A phenylalanine projects from the helical surface of our target, the alpha subunit of geranylgeranyl transferase type-2 from Anisodus (possibly just one domain of it). The binder is a nanobody, and both chains are numbered sequentially, without antibody-specific numbering. Every structure and binding effect here comes from computation rather than experiment.

Target: MHGRPRKAPTSEEQEAYAIKASKLRSLQSQFLQFHHSNIYTREVLDVSAKLLESNPEYYTAWSYRKLVAQHNLNLPEVENNEESIKSILDEEFRLVCYILEEQ

Starting nanobody: QVQLVESGGGLVQAGGSLRLSCAASGFTISNSNVYWYRQAPGKEREWVAAIGRNGGNTRYADSVKGRFTISRDNAKNTVYLQMNSLKPEDTAVYYCNVRELDGYYYYDEYWGQGTQVTVSA

Here is the predicted structure of the unmutated complex.
């Protein structure tokens, strides 16, 4: 029953794989551009999360998310706002747990 | 400076219970997300449970759901893992792991030295 777990992909499966790989390359290019430009917005958080879901070992993305979180937690409008602080930290916790649950 | 000390391990018969403690010194554990891992002989370390900062959400690996409960006592600067209905498969060294915001992610995390749990058939 446990003989050959892998089969040759269909034409549709090959196309889907190519589309996913192209999307990941585009996301990585976007992320590196944000990193180079010191962008700390929602957009870099969304892009890096998608990269990390696909490759949890991408330490550059983890390291940059740490800088983004530190930057945002030090904003004057956030420092004394419990809900804003909790939102930033909960998002990071949820990403870590999502990755741990998928393994 | 920063230290995590696990305790509460021991030998217990299958079906029994243990409560593990992870006591923190040098920082305030309520500001941290806390994770329990375990490592059985000859196996890779595996995640068991997590609790978010300041009474955040709890999460569990499928193998322990319904049997284990993670909790925190901020007054004692301590996180607990209550392990019920123990099975021989739960035999492992249990580690707590903390991630700080200033060293929050994988790069600046802290680990305890572990506590042995042995569940006999």
């Amino acid at each position: 029953m446990h003989g050959r777990p892998r089969k040759a992909p269909t034409s549709e499966e090959q196309e889907a794989y190519a589309i996913k790989a192209s999307k990941l390359r585009s996301l990585q290019s976007q992320f590196l551009q944000f990193h180079h430009s010191n962008i700390y917005t929602r957009e870099v958080l969304d892009v890096s999360a998608k990269l990390l879901e696909s490759n949890p070992e991408y330490y550059t993305a983890w390291s940059y998310r740490k800088l983004v979180a530190q930057h945002n937690l030090n904003l004057p409008e956030v420092e004394n706002n419990e809900e804003s602080i909790k939102s930033i930290l909960d998002e990071e916790f949820r990403l870590v747990c999502y990755i741990l649950e998928e393994q | 400076q920063v230290q995590l000390v696990e305790s509460g391990g021991g030998l217990v018969q299958a079906g029994g219970s243990l409560r593990l403690s992870c006591a923190a010194s040098g920082f305030t554990i309520s500001n941290s997300n806390v994770y329990w891992y375990r490592q059985a002989p000859g196996k890779e370390r595996e995640w068991v449970a997590a609790i978010g900062r300041n009474g955040g959400n709890t999460r569990y690996a499928d193998s322990v759901k319904g049997r284990f409960t993670i909790s925190r006592d901020n007054a004692k600067n301590t996180v607990y893992l209550q392990m019920n209905s123990l099975k021989p498969e739960d035999t492992a060294v249990y580690y707590c792991n903390v991630r700080e915001l200033d060293g929050y992610y994988y790069y600046d995390e802290y680990w305890g030295q572990g506590t042995q749990v042995t569940v006999s058939a």

That phenylalanine is F93, and the starting nanobody meets it with N33 and Y35 in CDR1 and A50 in CDR2. Binder residues R59 and D108 form salt bridges with the target's E101 and K66, respectively. Each candidate changes the best design so far and is compared with it.

Problem: What does R53Y/D102T/Y105L do to the starting design?

Solution: It is predicted to boost binding greatly, and all three changes are kept. In CDR2, R53 packs only against the target's L89, whereas tyrosine also covers K86 and D90, plausibly a better match for a broad ring. CDR3 positions 102 and 105 make little contact before or after. The pose shifts too, and binder N33 gains a hydrogen bond to the L89 backbone, so no single change can claim the credit.

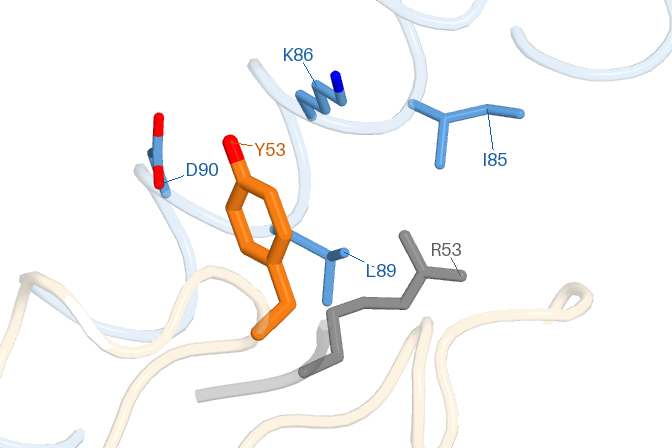
R53Y beside target I85, K86, L89 and D90, with the old side chain gray, the new one orange and the target's residues blue. Here and below, any dashes link polar atoms that lie close in one sampled model; a bond that most other predictions lack is treated as absent in the text.

Problem: How does N57F fare in CDR2?

Solution: The predicted effect is strongly negative. N57 rests against the target's F93, and with phenylalanine no reliable pose emerges. A second ring may simply need more room than this arrangement offers.

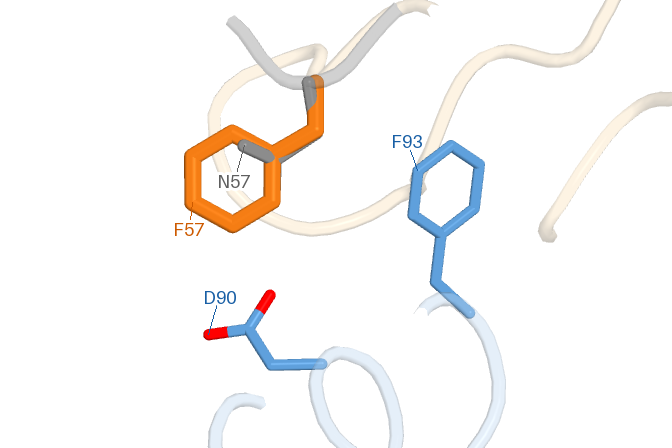
N57F laid onto the earlier pose, near target D90 and F93.

Problem: What about A50Q/L101K/L105R?

Solution: This candidate badly underperforms in silico, with no dependable pose. Binder A50 touches the target's F93, L101 lies against I85, I88 and L89, and L105 grazes K66. Putting polar or charged groups on those greasy contacts could be costly, though the changes cannot be separated.

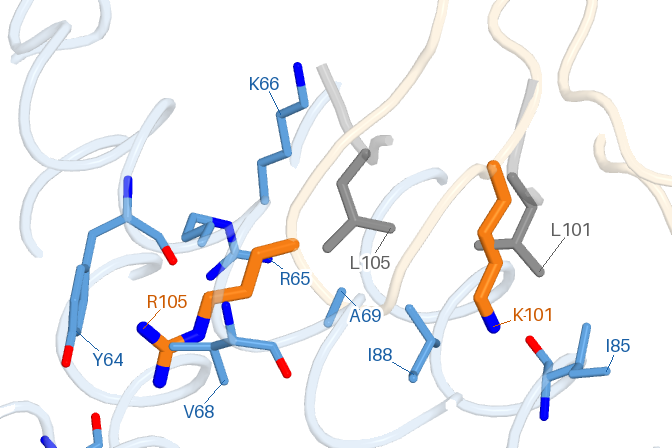
L105R and L101K laid onto the earlier pose, with target residues including K66, I85 and I88.

Problem: What happens with A50Q/N57L/Y104W?

Solution: It is predicted to be very harmful, and the pose is again uncertain. Binder A50 and N57 both contact the target's F93, while Y104 meets Q70. All three grow, so crowding is a reasonable guess.

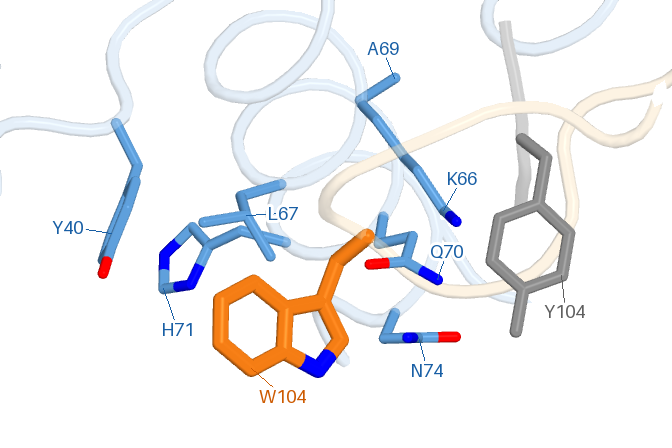
Y104W laid onto the earlier pose, with target residues including K66, A69 and Q70.

Problem: What is the effect of N33M/Y53L/G103N?

Solution: Binding is predicted to diminish sharply. Methionine still touches the target's F93 but lacks N33's hydrogen bond to the L89 backbone. Leucine at 53 keeps L89 while giving up K86 and D90, and position 103 loses its faint contact with Q70. The lost polar anchor and narrower coverage may both matter.

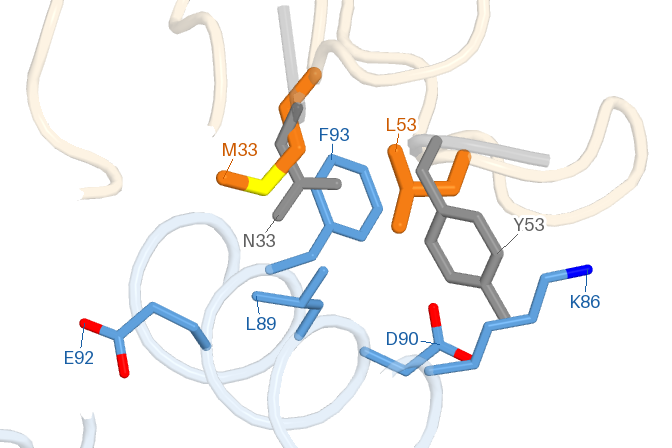
Y53L and N33M among target K86, L89, D90, E92 and F93.

Problem: What does Y107V do in CDR3?

Solution: It is predicted to be harmless, with no real gain, so Y107 stays. The tyrosine only brushes the target's K66 and valine has no lasting contact, suggesting that the ring contributes little here.

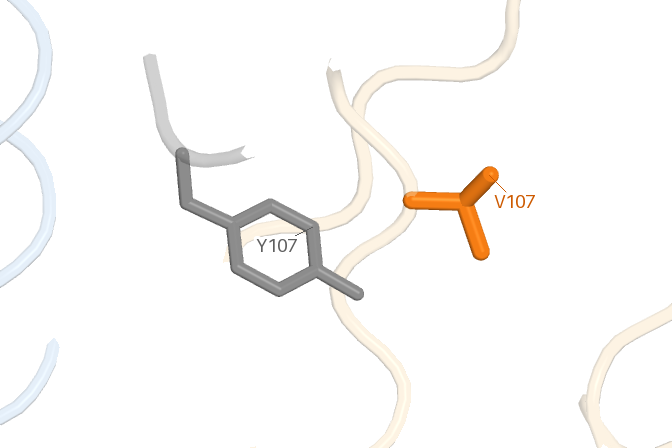
Y107V, with the old binder laid onto the new pose and no target residue close enough to draw.

Problem: How does R59L turn out in CDR2?

Solution: This change is predicted to be very harmful, leaving no trustworthy pose. Arginine packs against the target's F93 and C97 while pairing its charge with E101. Leucine offers neither that reach nor that charge, which probably explains the loss.

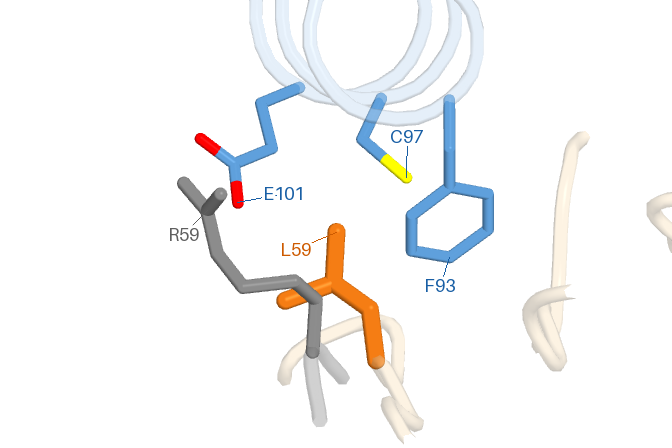
R59L beside target F93, C97 and E101.

Problem: What comes of S32P/N57L/R99Y?

Solution: The predicted effect is neutral, and the changes are not kept. The nanobody adopts a different pose: position 32 moves from the edge of the target's L89 to F93, and 57 leaves F93 for Q70, L73 and L89. Position 99 trades V96 for packing and a hydrogen bond with K86. This says little about whether leucine fits at 57 in the earlier pose.

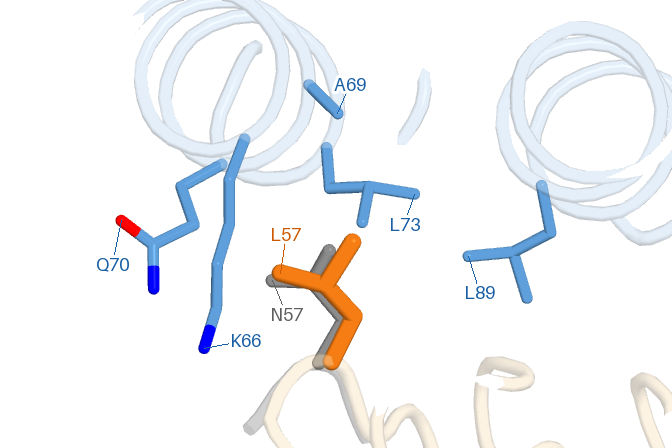
N57L near target Q70, L73 and L89, with the old binder laid onto the new pose.

Problem: What about G52A/Y104G/Y107R?

Solution: This candidate outperforms in silico and becomes the best design so far. Alanine's methyl group turns a glancing contact with the target's F93 into proper packing. Glycine at 104 gives up packing on Q70, and the light touch at 107 moves from K66 to W62. A snugger fit at F93 is an appealing explanation, but it is not tested alone.

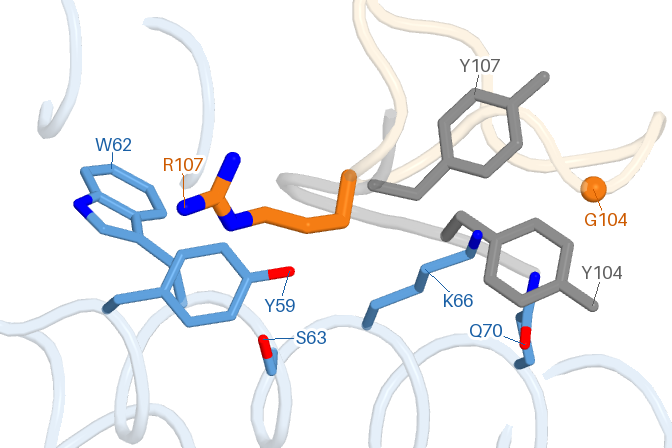
Y104G and Y107R near target W62, K66 and Q70, with the old binder laid onto the new pose.

Problem: How does N33R/Y35H/A52K fare?

Solution: It is predicted to diminish binding greatly, and no convincing pose is found. All three original residues touch the target's F93, with Y35 also covering V96 and L100, and N33 bonding to the L89 backbone. Two long cations and a more polar ring probably suit this hydrophobic patch poorly.

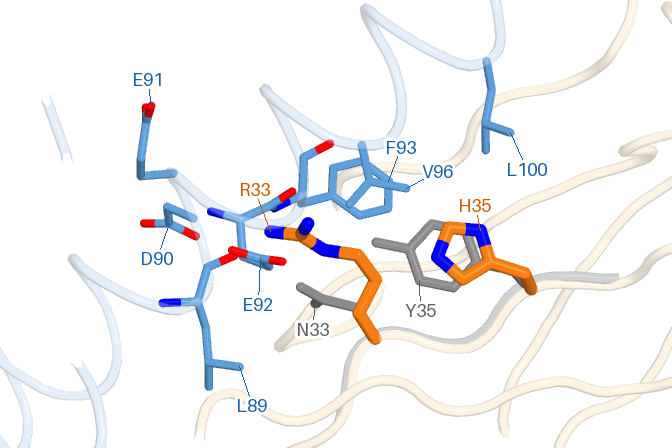
N33R and Y35H laid onto the earlier pose, with target residues including L89, F93, V96 and L100.

Problem: What does A52M/Y53R/R107Y do?

Solution: The predicted effect is heavily negative, with the pose unresolved. Methionine adds bulk against the target's F93, and Y53R removes a ring that spans K86, L89 and D90 and now hydrogen-bonds to D90. R107 only skims W62, so the CDR2 changes seem the likelier causes.

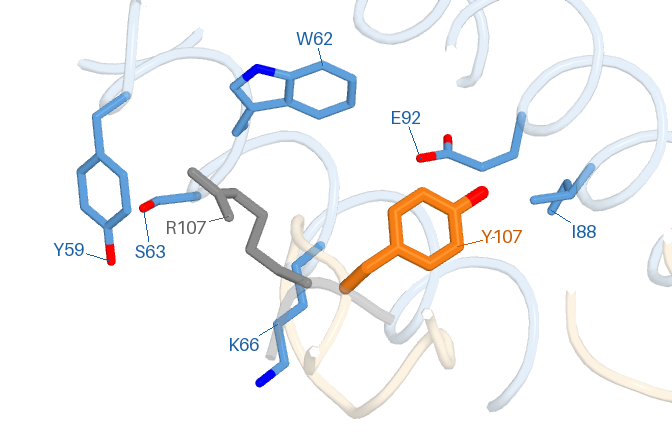
R107Y laid onto the earlier pose, with target residues including Y59, W62 and K66.

Problem: What happens with Y53I alone?

Solution: It underperforms in silico by a wide margin. Isoleucine retains the target's L89 but loses K86 and D90. The pose shifts, and despite some new CDR3 contacts, binder N33 and Y106 lose hydrogen bonds to L89 and E92, respectively. Hydrophobicity alone seems insufficient at 53.

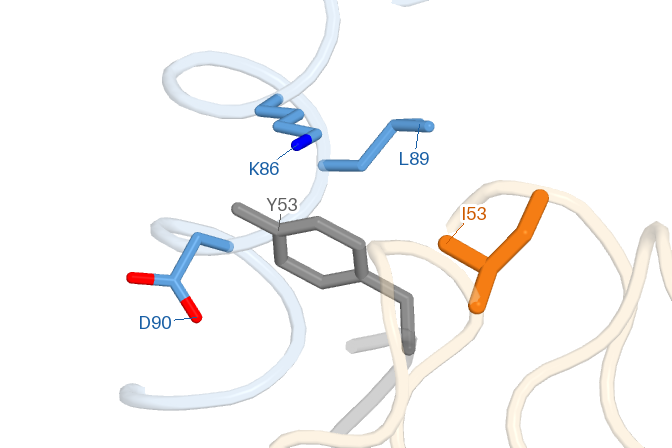
Y53I beside target K86, L89 and D90.

Problem: What is the effect of G56D in CDR2?

Solution: It is predicted to be helpful, and we carry it forward. Glycine has no stable contact, while aspartate forms a salt bridge with the target's K86. That attraction apparently outweighs both the like charge of nearby D90 and the loss of binder Y53's contacts with D90.

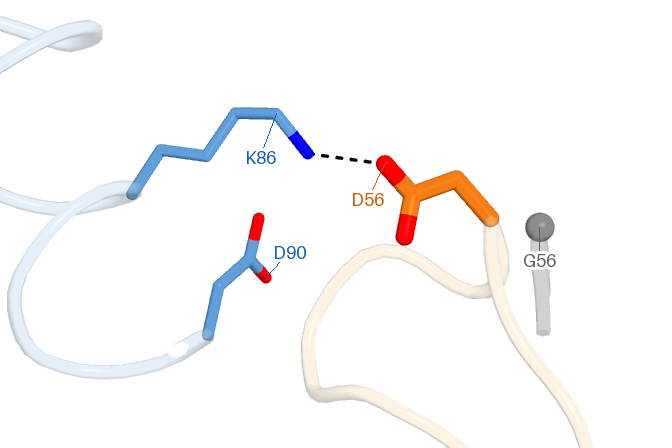
G56D with target K86 and D90.

Problem: How does L101A turn out in CDR3?

Solution: Binding is predicted to get a boost, so the alanine is kept. Leucine by now only grazes the target's Q70, whereas alanine packs against L89 in a shifted pose. Binder E100 gains a salt bridge with K66, and T102 settles on A69 and Q70, although N33 loses its hydrogen bond and Y53 leaves K86. The smaller side chain may let the loop seat better.

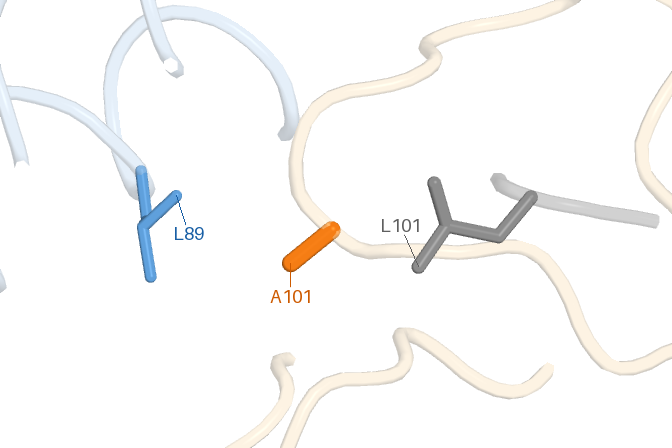
L101A beside target L89, with the old binder laid onto the new pose.

Problem: What comes of I51L/G103N/G104R?

Solution: It is predicted to be very harmful. Position 51 stays at the fringe of the target's F93, but 103 and 104 drift from around W62 to weak contacts with N81 and I85, and with Q70, L73 and N74, respectively. Binder E100 loses its bridge to K66 as the pose shifts. The glycines may permit a loop shape that the replacements disfavor.

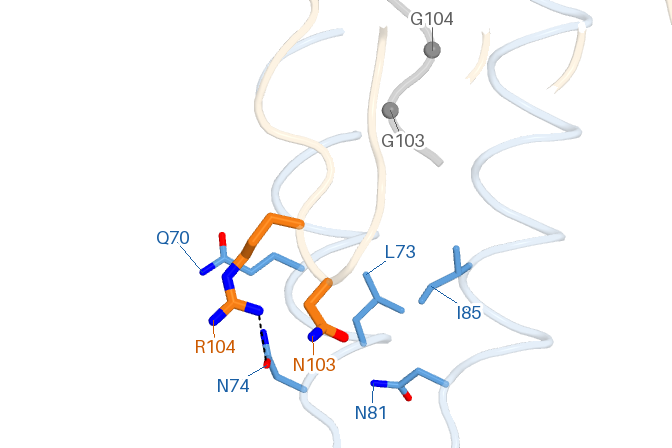
G104R and G103N near target Q70, L73, N74, N81 and I85, with the old binder laid onto the new pose.

Problem: What about A52G/Y53M/E100Q?

Solution: The predicted effect is negative. Methionine at 53 reaches more of the target, adding E82, I85 and K86 to L89. However, glycine loosens the contact with F93, neutral glutamine loses the K66 salt bridge, and binder T102 leaves A69 and Q70. Together these losses seem to outweigh the added packing.

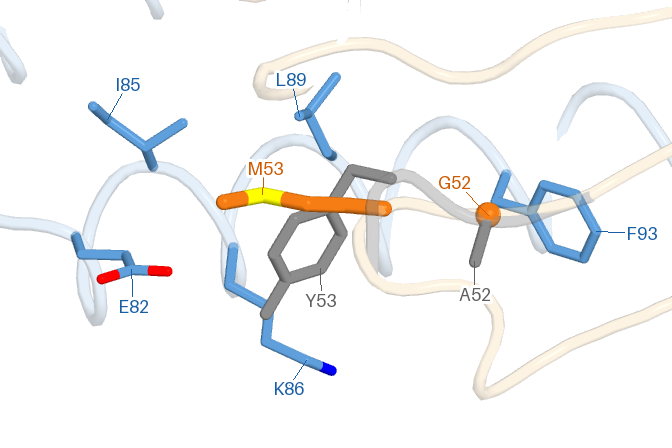
Y53M and A52G near target E82, I85, K86, L89 and F93, with the old binder laid onto the new pose.

Problem: What does R107L do?

Solution: It underperforms in silico. Arginine scarcely touches the target's Y59, while leucine packs against K66 and E92. The pose shifts and binder N33 regains its hydrogen bond, but E100 loses K66 and T102 loses A69 and Q70. The cost probably lies in this rearrangement of CDR3.

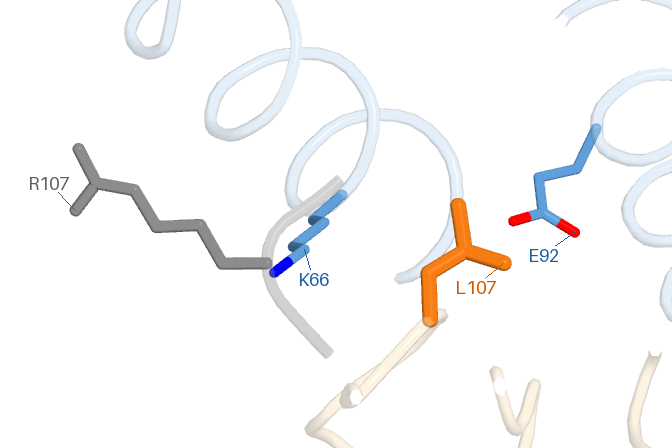
R107L near target K66 and E92, with the old binder laid onto the new pose.

The best design overall is the L101A candidate, carrying G52A/R53Y/G56D/L101A/D102T/Y104G/Y105L/Y107R. It far outperforms the start in silico, and its interface is modelled with confidence.

Final nanobody: QVQLVESGGGLVQAGGSLRLSCAASGFTISNSNVYWYRQAPGKEREWVAAIAYNGDNTRYADSVKGRFTISRDNAKNTVYLQMNSLKPEDTAVYYCNVREATGGLYRDEYWGQGTQVTVSA

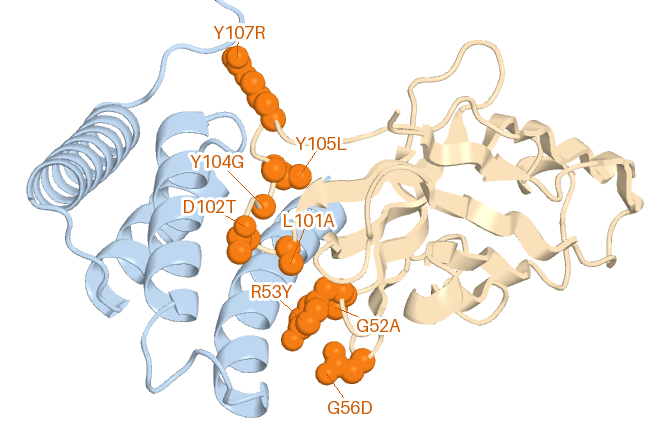
The whole final complex, with the target pale blue, the binder pale orange and side chains that differ from the start as orange spheres.

For this target, the predictions favor surrounding F93 with compact side chains: binder N33, A50, A52 and N57. Larger binder residues cover the neighboring surface, with Y35 and W47 on the target's L100, Y53 on L89, and L105 and Y106 on W62. In CDR3, they favor a small residue at 101, also against L89, and appear to suit glycines at 103 and 104.

They also favor complementary charges: binder R59 for the target's E101, binder E100 and D108 for K66, and D56 beside K86, although that last pair only packs together in the final model. They argue against adding bulk or charge right against F93, replacing the ring at 53 with an aliphatic chain, and gaining local contacts at the expense of CDR3's hold on K66, A69 and Q70.